User: The target is the cyclic di-GMP phosphodiesterase response regulator RpfG, from Bacillota.

Target sequence: MIKTRYKIQEYFSKETKIHCNRVEQYTKAMAEELRLSEYDTKMLTVAARYHDIGKYYIPEKILNAPRPLTGLERKVIDMHAYYGYEACMEYGLEKDICELILLHHGTHKYRTLTDEQISDFAKEYFQILMAADIYDALISDRVYRRAMDHDRALDIVAENPEIKRWVFLALEKISLC

Starting minibinder: GMSEEEVAELTQKVLDKIEEVAKKGEVTDDDFNEIQAMKIKLRKYLPPESIQELNSILLDAMA

This is the structural model for those sequences.
């Protein structure tokens, strides 16, 4: 039972693994552009690698739906951040990594579900992972939607109220390389 | 941790809450948060497939 839970990653779709690898690369490049410490960079890159592990708890019928999702379906899918946090804590990853995963879809969605104290580290840096995740999702082909062009994707990231300008500028800069 | 009986009771509470929201025809944010908090506790004691099924039951009840 417990040992099986630690093997969740091996059952991810090829598409999800590719996405997580790219988000890890973007997140690392952003952390380096921002000149974050070796520790901060490691926490972010490991969090990026595992950020979607909680999708294992989401019904497959809505994960790969060839149509727009309903509001309730979106709320259910968004719970993968919470499931991912719990799974990574159970696996024994650093608390900083796990809290970055918890927040990667935004802070407002999860404050009402738990009374947990979120570290200053996660509050400061979750936006980096969030921006990289949104950007990769927008520029990648989907079963339902074709990949968005780079400038359009950056505009959408820039419009997100939870992504501060210094994070956006780091993403913009590494995306031009 | 929770006993097998306590796990079964919490699972039934989730199912009862799903039935309640299905009867009233809406899932408020408070309803959703209540259901999800219970499922998060259950995740520690149930296989992932069971959590998927609870999520499916909620979605199907409101379809």

Expert: All structures and binding effects here are predictions from evaluating computer-modelled interfaces, not measurements.

User: What does I51->R do to the binder?

Expert: I51, in helix 3, rests against the target's Y57 and Y83. Predicted affinity decreases sharply. Arginine keeps Y57 but loses Y83, and the binder's I40 separates from target M79 and E86. A charged group probably suits this aromatic patch poorly.

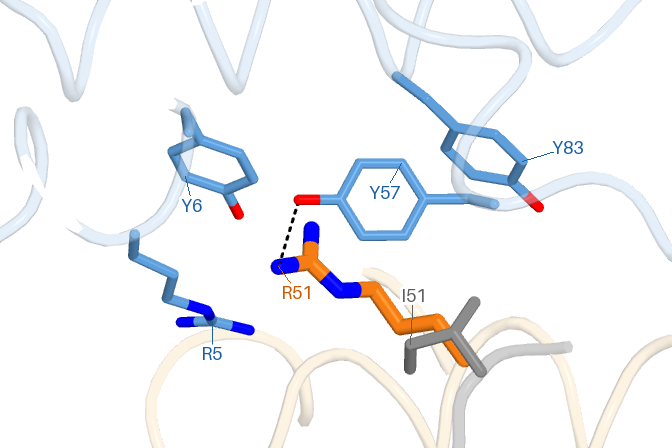
I51->R near target Y57 and Y83, with the old side chain gray, the new one orange and target residues blue. These views use one predicted model apiece and draw its polar contacts as dashes; some don't hold up in repeat predictions, and the text doesn't count them.

User: What about K44->A?

Expert: K44, in helix 2, makes a backbone hydrogen bond to target R5. The change is predicted to be neutral. Alanine has no lasting contact with the target, so that bond seems dispensable.

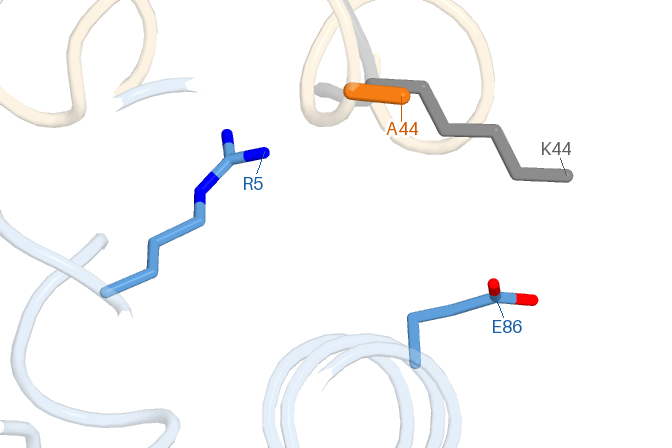
K44->A with target R5 and E86.

User: And D29->E?

Expert: D29, early in helix 2, forms a salt bridge with target K75. Computed binding holds level. Glutamate only grazes K75, suggesting that a close ion pair adds little here.

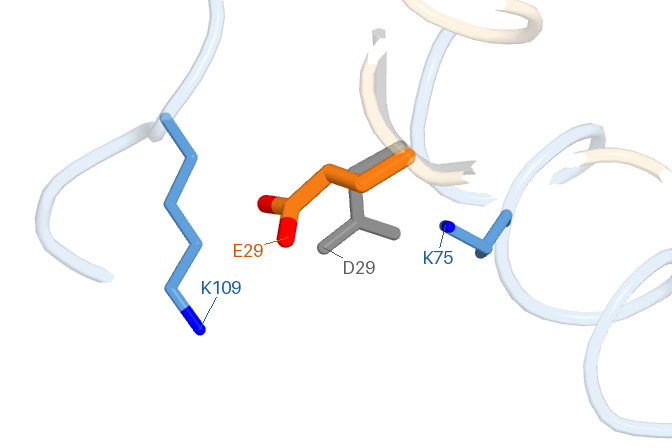
D29->E with target K75 and K109.

User: How does the P48->R mutant fare?

Expert: P48, in helix 3, lies against target Y56 and Y57. This mutant is disfavored by the calculation. Arginine gains a salt bridge to target E60 and a hydrogen bond to the Y56 backbone, but leaves Y57, while binder Q36 loses its bond to target Y83. The new polar contacts apparently cannot replace the fit of proline's compact ring.

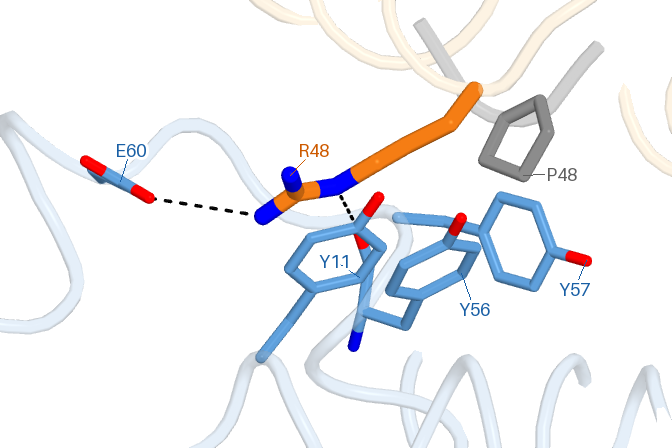
P48->R beside target Y56, Y57 and E60.

User: What happens with L59->Y?

Expert: L59, in helix 3, nestles among target I62, L72, E73 and V76. Computed binding goes down steeply. The mutant cannot be placed reliably on the target, so its contacts are unknown, but tyrosine may be too bulky for this site.

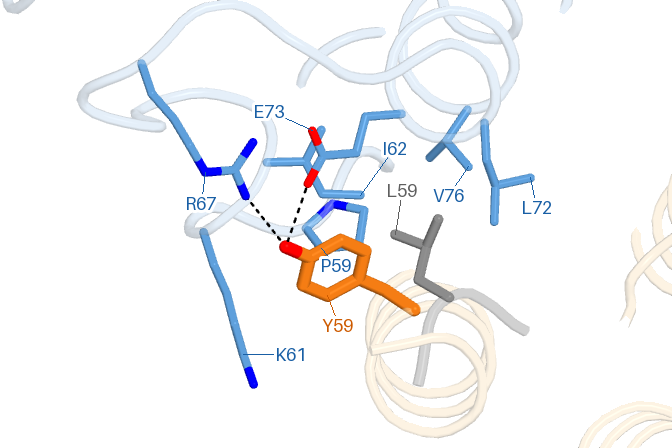
L59->Y among target I62, L72, E73 and V76.

User: And D29->P?

Expert: This replaces the aspartate paired with target K75, and is predicted to be deleterious. Proline makes no stable contact, and binder V27 and K44 let go of target L72 and R5, respectively. Since glutamate loosens the salt bridge without penalty, the cause may be proline's rigidity or the complete loss of the charge.

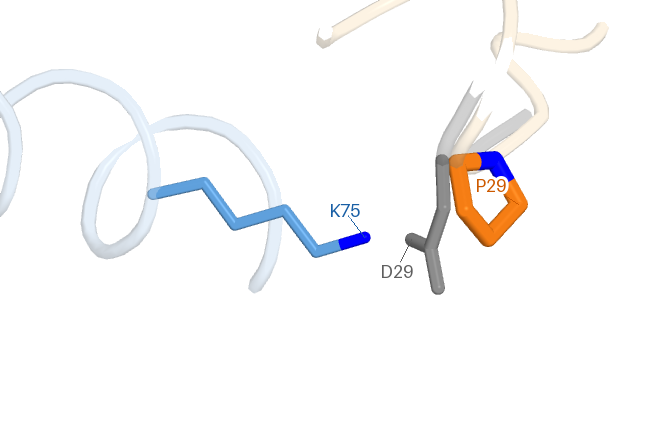
D29->P near target K75.

User: What does L59->H do?

Expert: Leucine occupies the largely nonpolar site of target I62, L72, E73 and V76. Histidine is predicted to be severely damaging. It touches I62 and hydrogen-bonds to E73, and binder S56 bonds to target K61, but position 59 loses L72 and V76. Hydrogen bonds seem a poor trade for that hydrophobic contact.

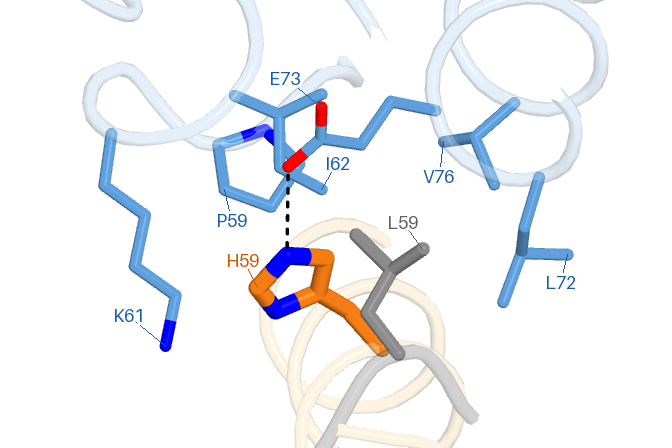
L59->H with target K61, I62, L72, E73 and V76.

User: How about A37->T?

Expert: A37, in helix 2, just brushes target L113. Predicted affinity is essentially unchanged. Threonine's contact is equally faint, as might be expected at the rim of an interface.

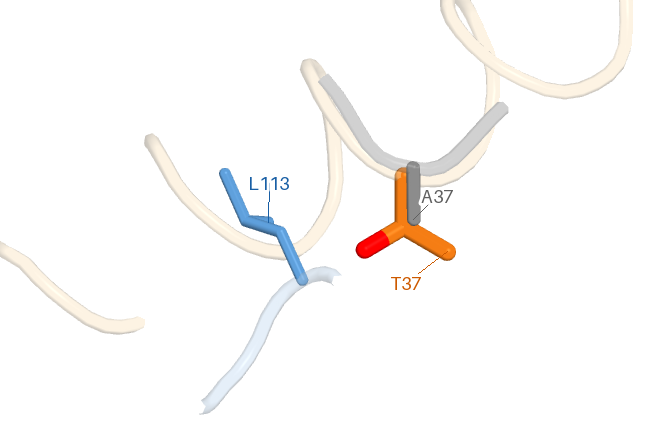
A37->T near target L113.

User: And Y45->L?

Expert: Y45, in helix 2, has no consistent partner on the target. The calculation shows no preference. Leucine finds no partner either, and the shifts nearby, binder L58 gaining target L72 and binder I40 losing target M79 and E86, appear to cancel or matter little.

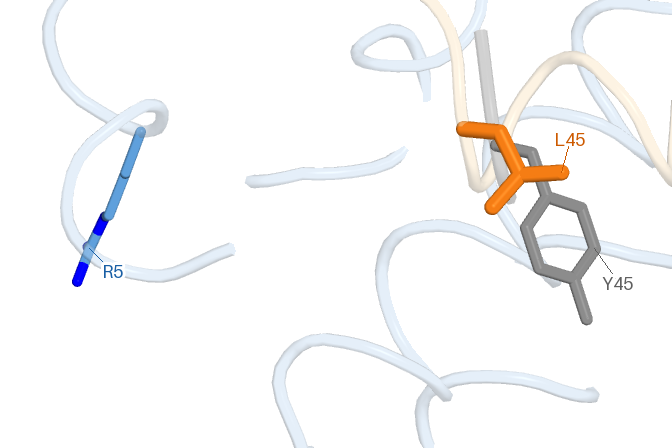
Y45->L with target R5.

User: What comes of R43->M?

Expert: R43, in helix 2, leans on and hydrogen-bonds to target Y57 and forms salt bridges with E86 and E90, while lying near the target's positively charged R5. Predicted affinity increases, and this mutant replaces the starting design as the template for further changes. Methionine settles against target Y57, Y83 and E86, and binder I40 also reaches Y83. Nonpolar contact with the tyrosines, plus relief from repulsion by R5, probably outweighs the lost salt bridges.

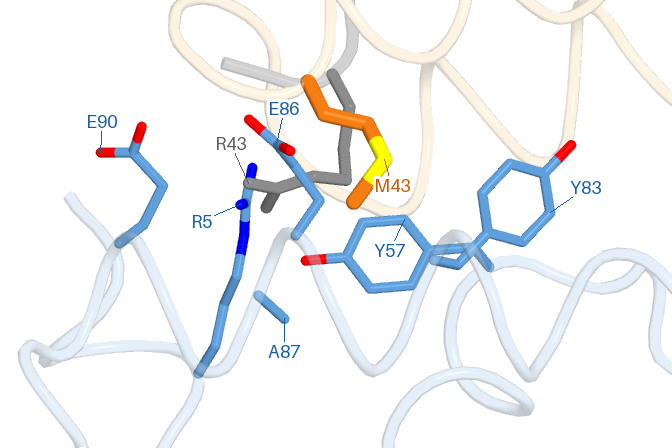
R43->M among target R5, Y57, Y83, E86 and E90.

User: What does D60->N do on this template?

Expert: D60, in helix 3, makes a salt bridge with target K61. The change is predicted to be tolerated, without gain. Asparagine hydrogen-bonds to K61 instead, so the charge seems unnecessary.

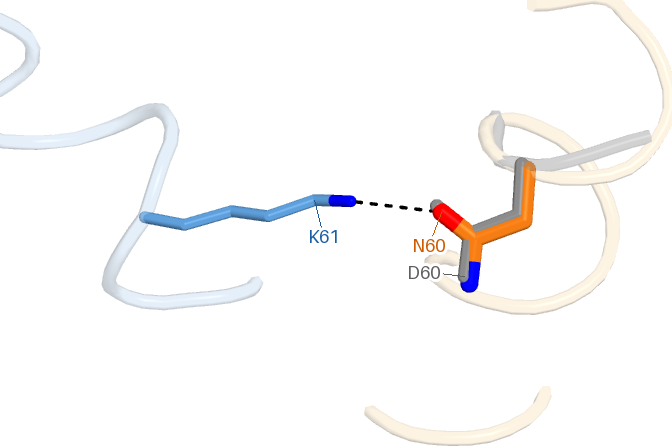
D60->N beside target K61.

User: And N55->Q?

Expert: N55, in helix 3, touches target P59 and V76 and hydrogen-bonds to Y83 and the Y57 backbone. Computed binding stays about the same. Glutamine gives up the backbone bond but keeps the rest and also lies against Y83, which may compensate.

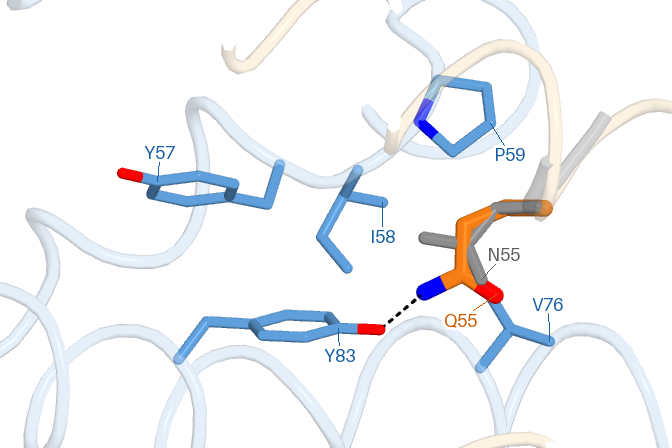
N55->Q with target Y57, P59, V76 and Y83.

User: What about D29->E with M43 in place?

Expert: D29 still pairs with target K75 in the template. The change is again predicted to be neutral. This time glutamate keeps the salt bridge, so either acid appears to serve, whether closely paired or not.

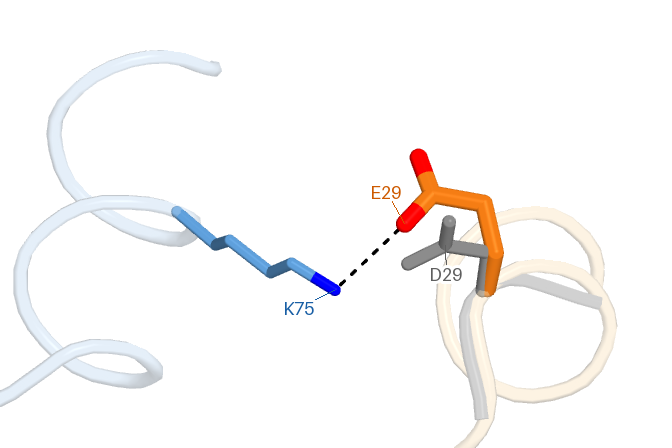
D29->E beside target K75.

User: How does L59->S fare?

Expert: L59 remains in contact with target I62, L72, E73 and V76. Computed binding goes down. Serine scarcely reaches I62, L72 and E73 and misses V76, probably leaving the site underfilled. Taken with tyrosine and histidine, this suggests a need for both leucine's shape and its nonpolar character.

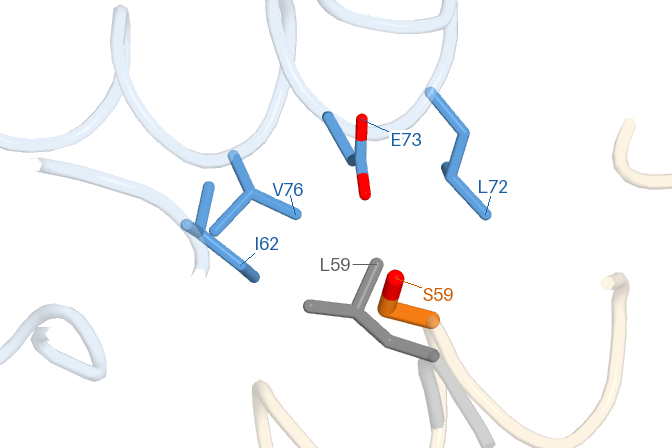
L59->S among target I62, L72, E73 and V76.

User: What about Q52->F?

Expert: Q52, in helix 3, hydrogen-bonds to the backbone of target Y56 and lies along Y57 and I58. Phenylalanine is disfavored by the calculation. It touches target Y57, I58 and P59 but cannot make that bond, and binder I40 loses target Y83 as binder K39 bonds to it. The exposed backbone of Y56 likely prefers a polar partner.

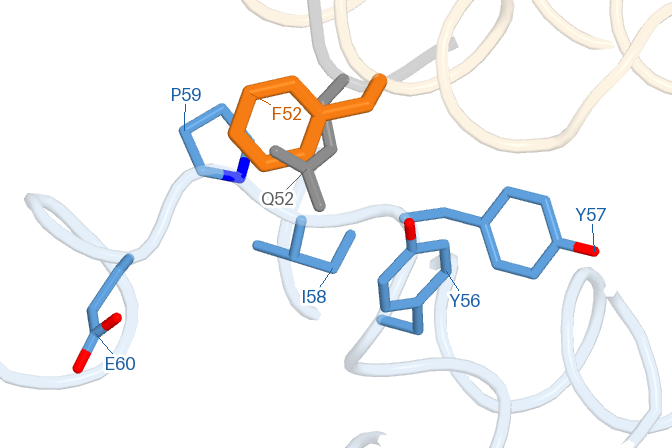
Q52->F beside target Y56, Y57, I58 and P59.

User: And K39->N?

Expert: K39, in helix 2, only skims target Y83. The change is predicted to be beneficial, and it joins M43 in the template. Asparagine also hardly meets Y83, so its own contacts do not explain the gain. Binder M43 now reaches target A87, and binder Q52 reaches target P59, which may reflect closer seating of the helices.

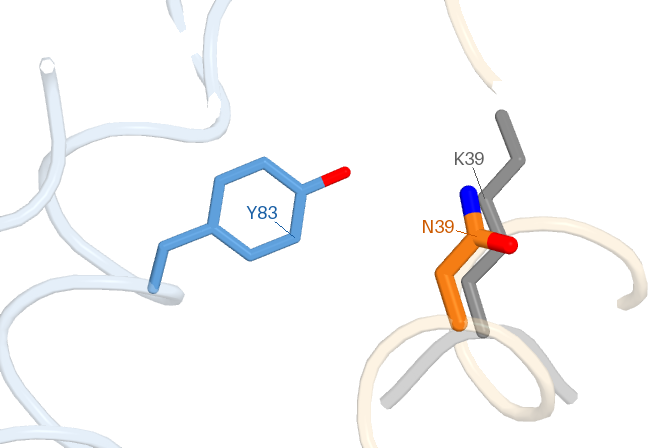
K39->N near target Y83.

User: What does N33->Q do?

Expert: In the template, N33 of helix 2 has only glancing contact with target T112 and L113. Predicted affinity hardly moves. The longer glutamine rests on target Y110, a peripheral contact that seems to add little.

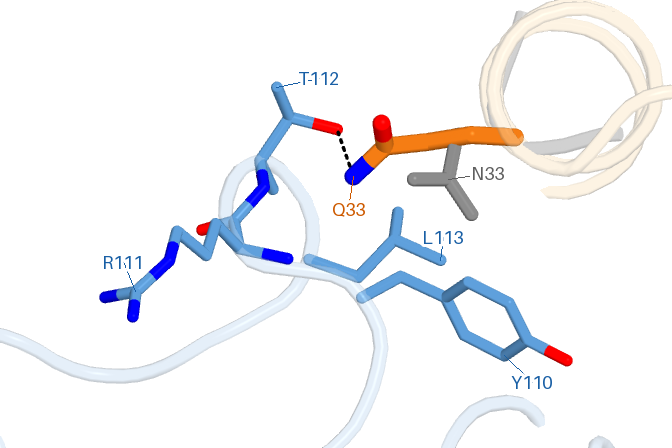
N33->Q with target Y110, T112 and L113.

User: How about L46->A?

Expert: L46 sits in the loop between helices 2 and 3, without engaging the target. This mutant is predicted to be neutral. Alanine also stays clear of the target, which probably explains the indifference.

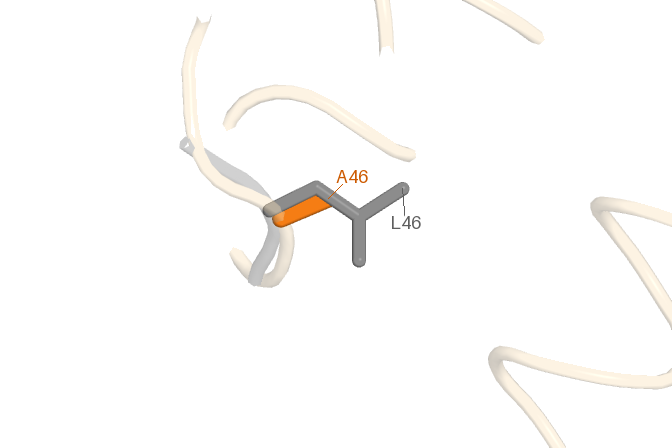
L46->A, with no target residue close enough to be drawn.

User: And D60->K?

Expert: This reverses the charge that pairs with target K61. Computed binding is about unchanged. Lysine makes no lasting contact, and binder V27 slips off target L72. As with asparagine, the salt bridge appears expendable.

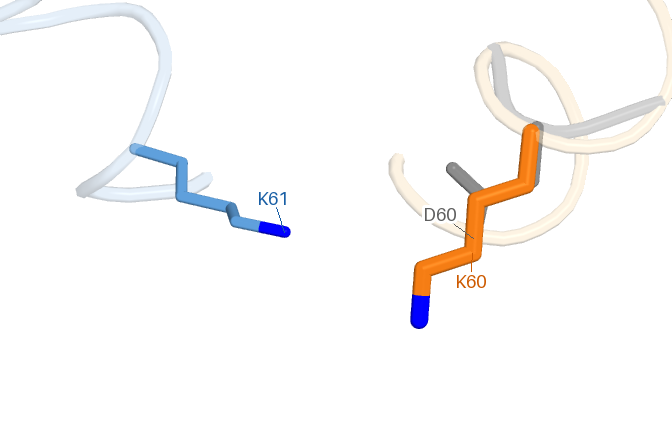
D60->K near target K61.

User: Which design comes out best overall?

Expert: The template carrying K39->N/R43->M, whose predicted binding is far better than the starting design's and whose interface is modelled with confidence.

Final sequence: GMSEEEVAELTQKVLDKIEEVAKKGEVTDDDFNEIQAMNIKLMKYLPPESIQELNSILLDAMA

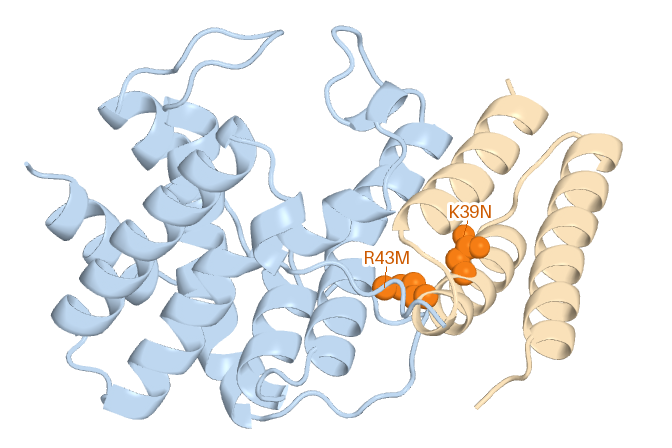
The whole final complex, with the target pale blue, the binder pale orange and the side chains from K39->N/R43->M as orange spheres.

User: What does this target want from a binder?

Expert: The predictions favor nonpolar side chains of the right shape on two target patches. At I62, L72 and V76, they prefer leucine at binder position 59 over tyrosine, histidine or serine. At Y57 and Y83, they prefer isoleucine at binder position 51 and methionine at 43 over arginine, even where arginine makes salt bridges. Binder F32 also covers target L72, V76 and M79 in the model, though no mutant tests it.

Around this core, they favor proline at binder position 48, a glutamine at 52 that can bond to the target's Y56 backbone, and asparagine over lysine at 39, perhaps for an indirect reason. Either amide serves at 55 and either acid at 29, while positions 33, 37, 44, 45, 46 and 60 accept the changes tried.

The predictions argue against proline at 29, against positive charge on the target's tyrosine patch, and against giving up a snug hydrophobic fit for extra hydrogen bonds or salt bridges.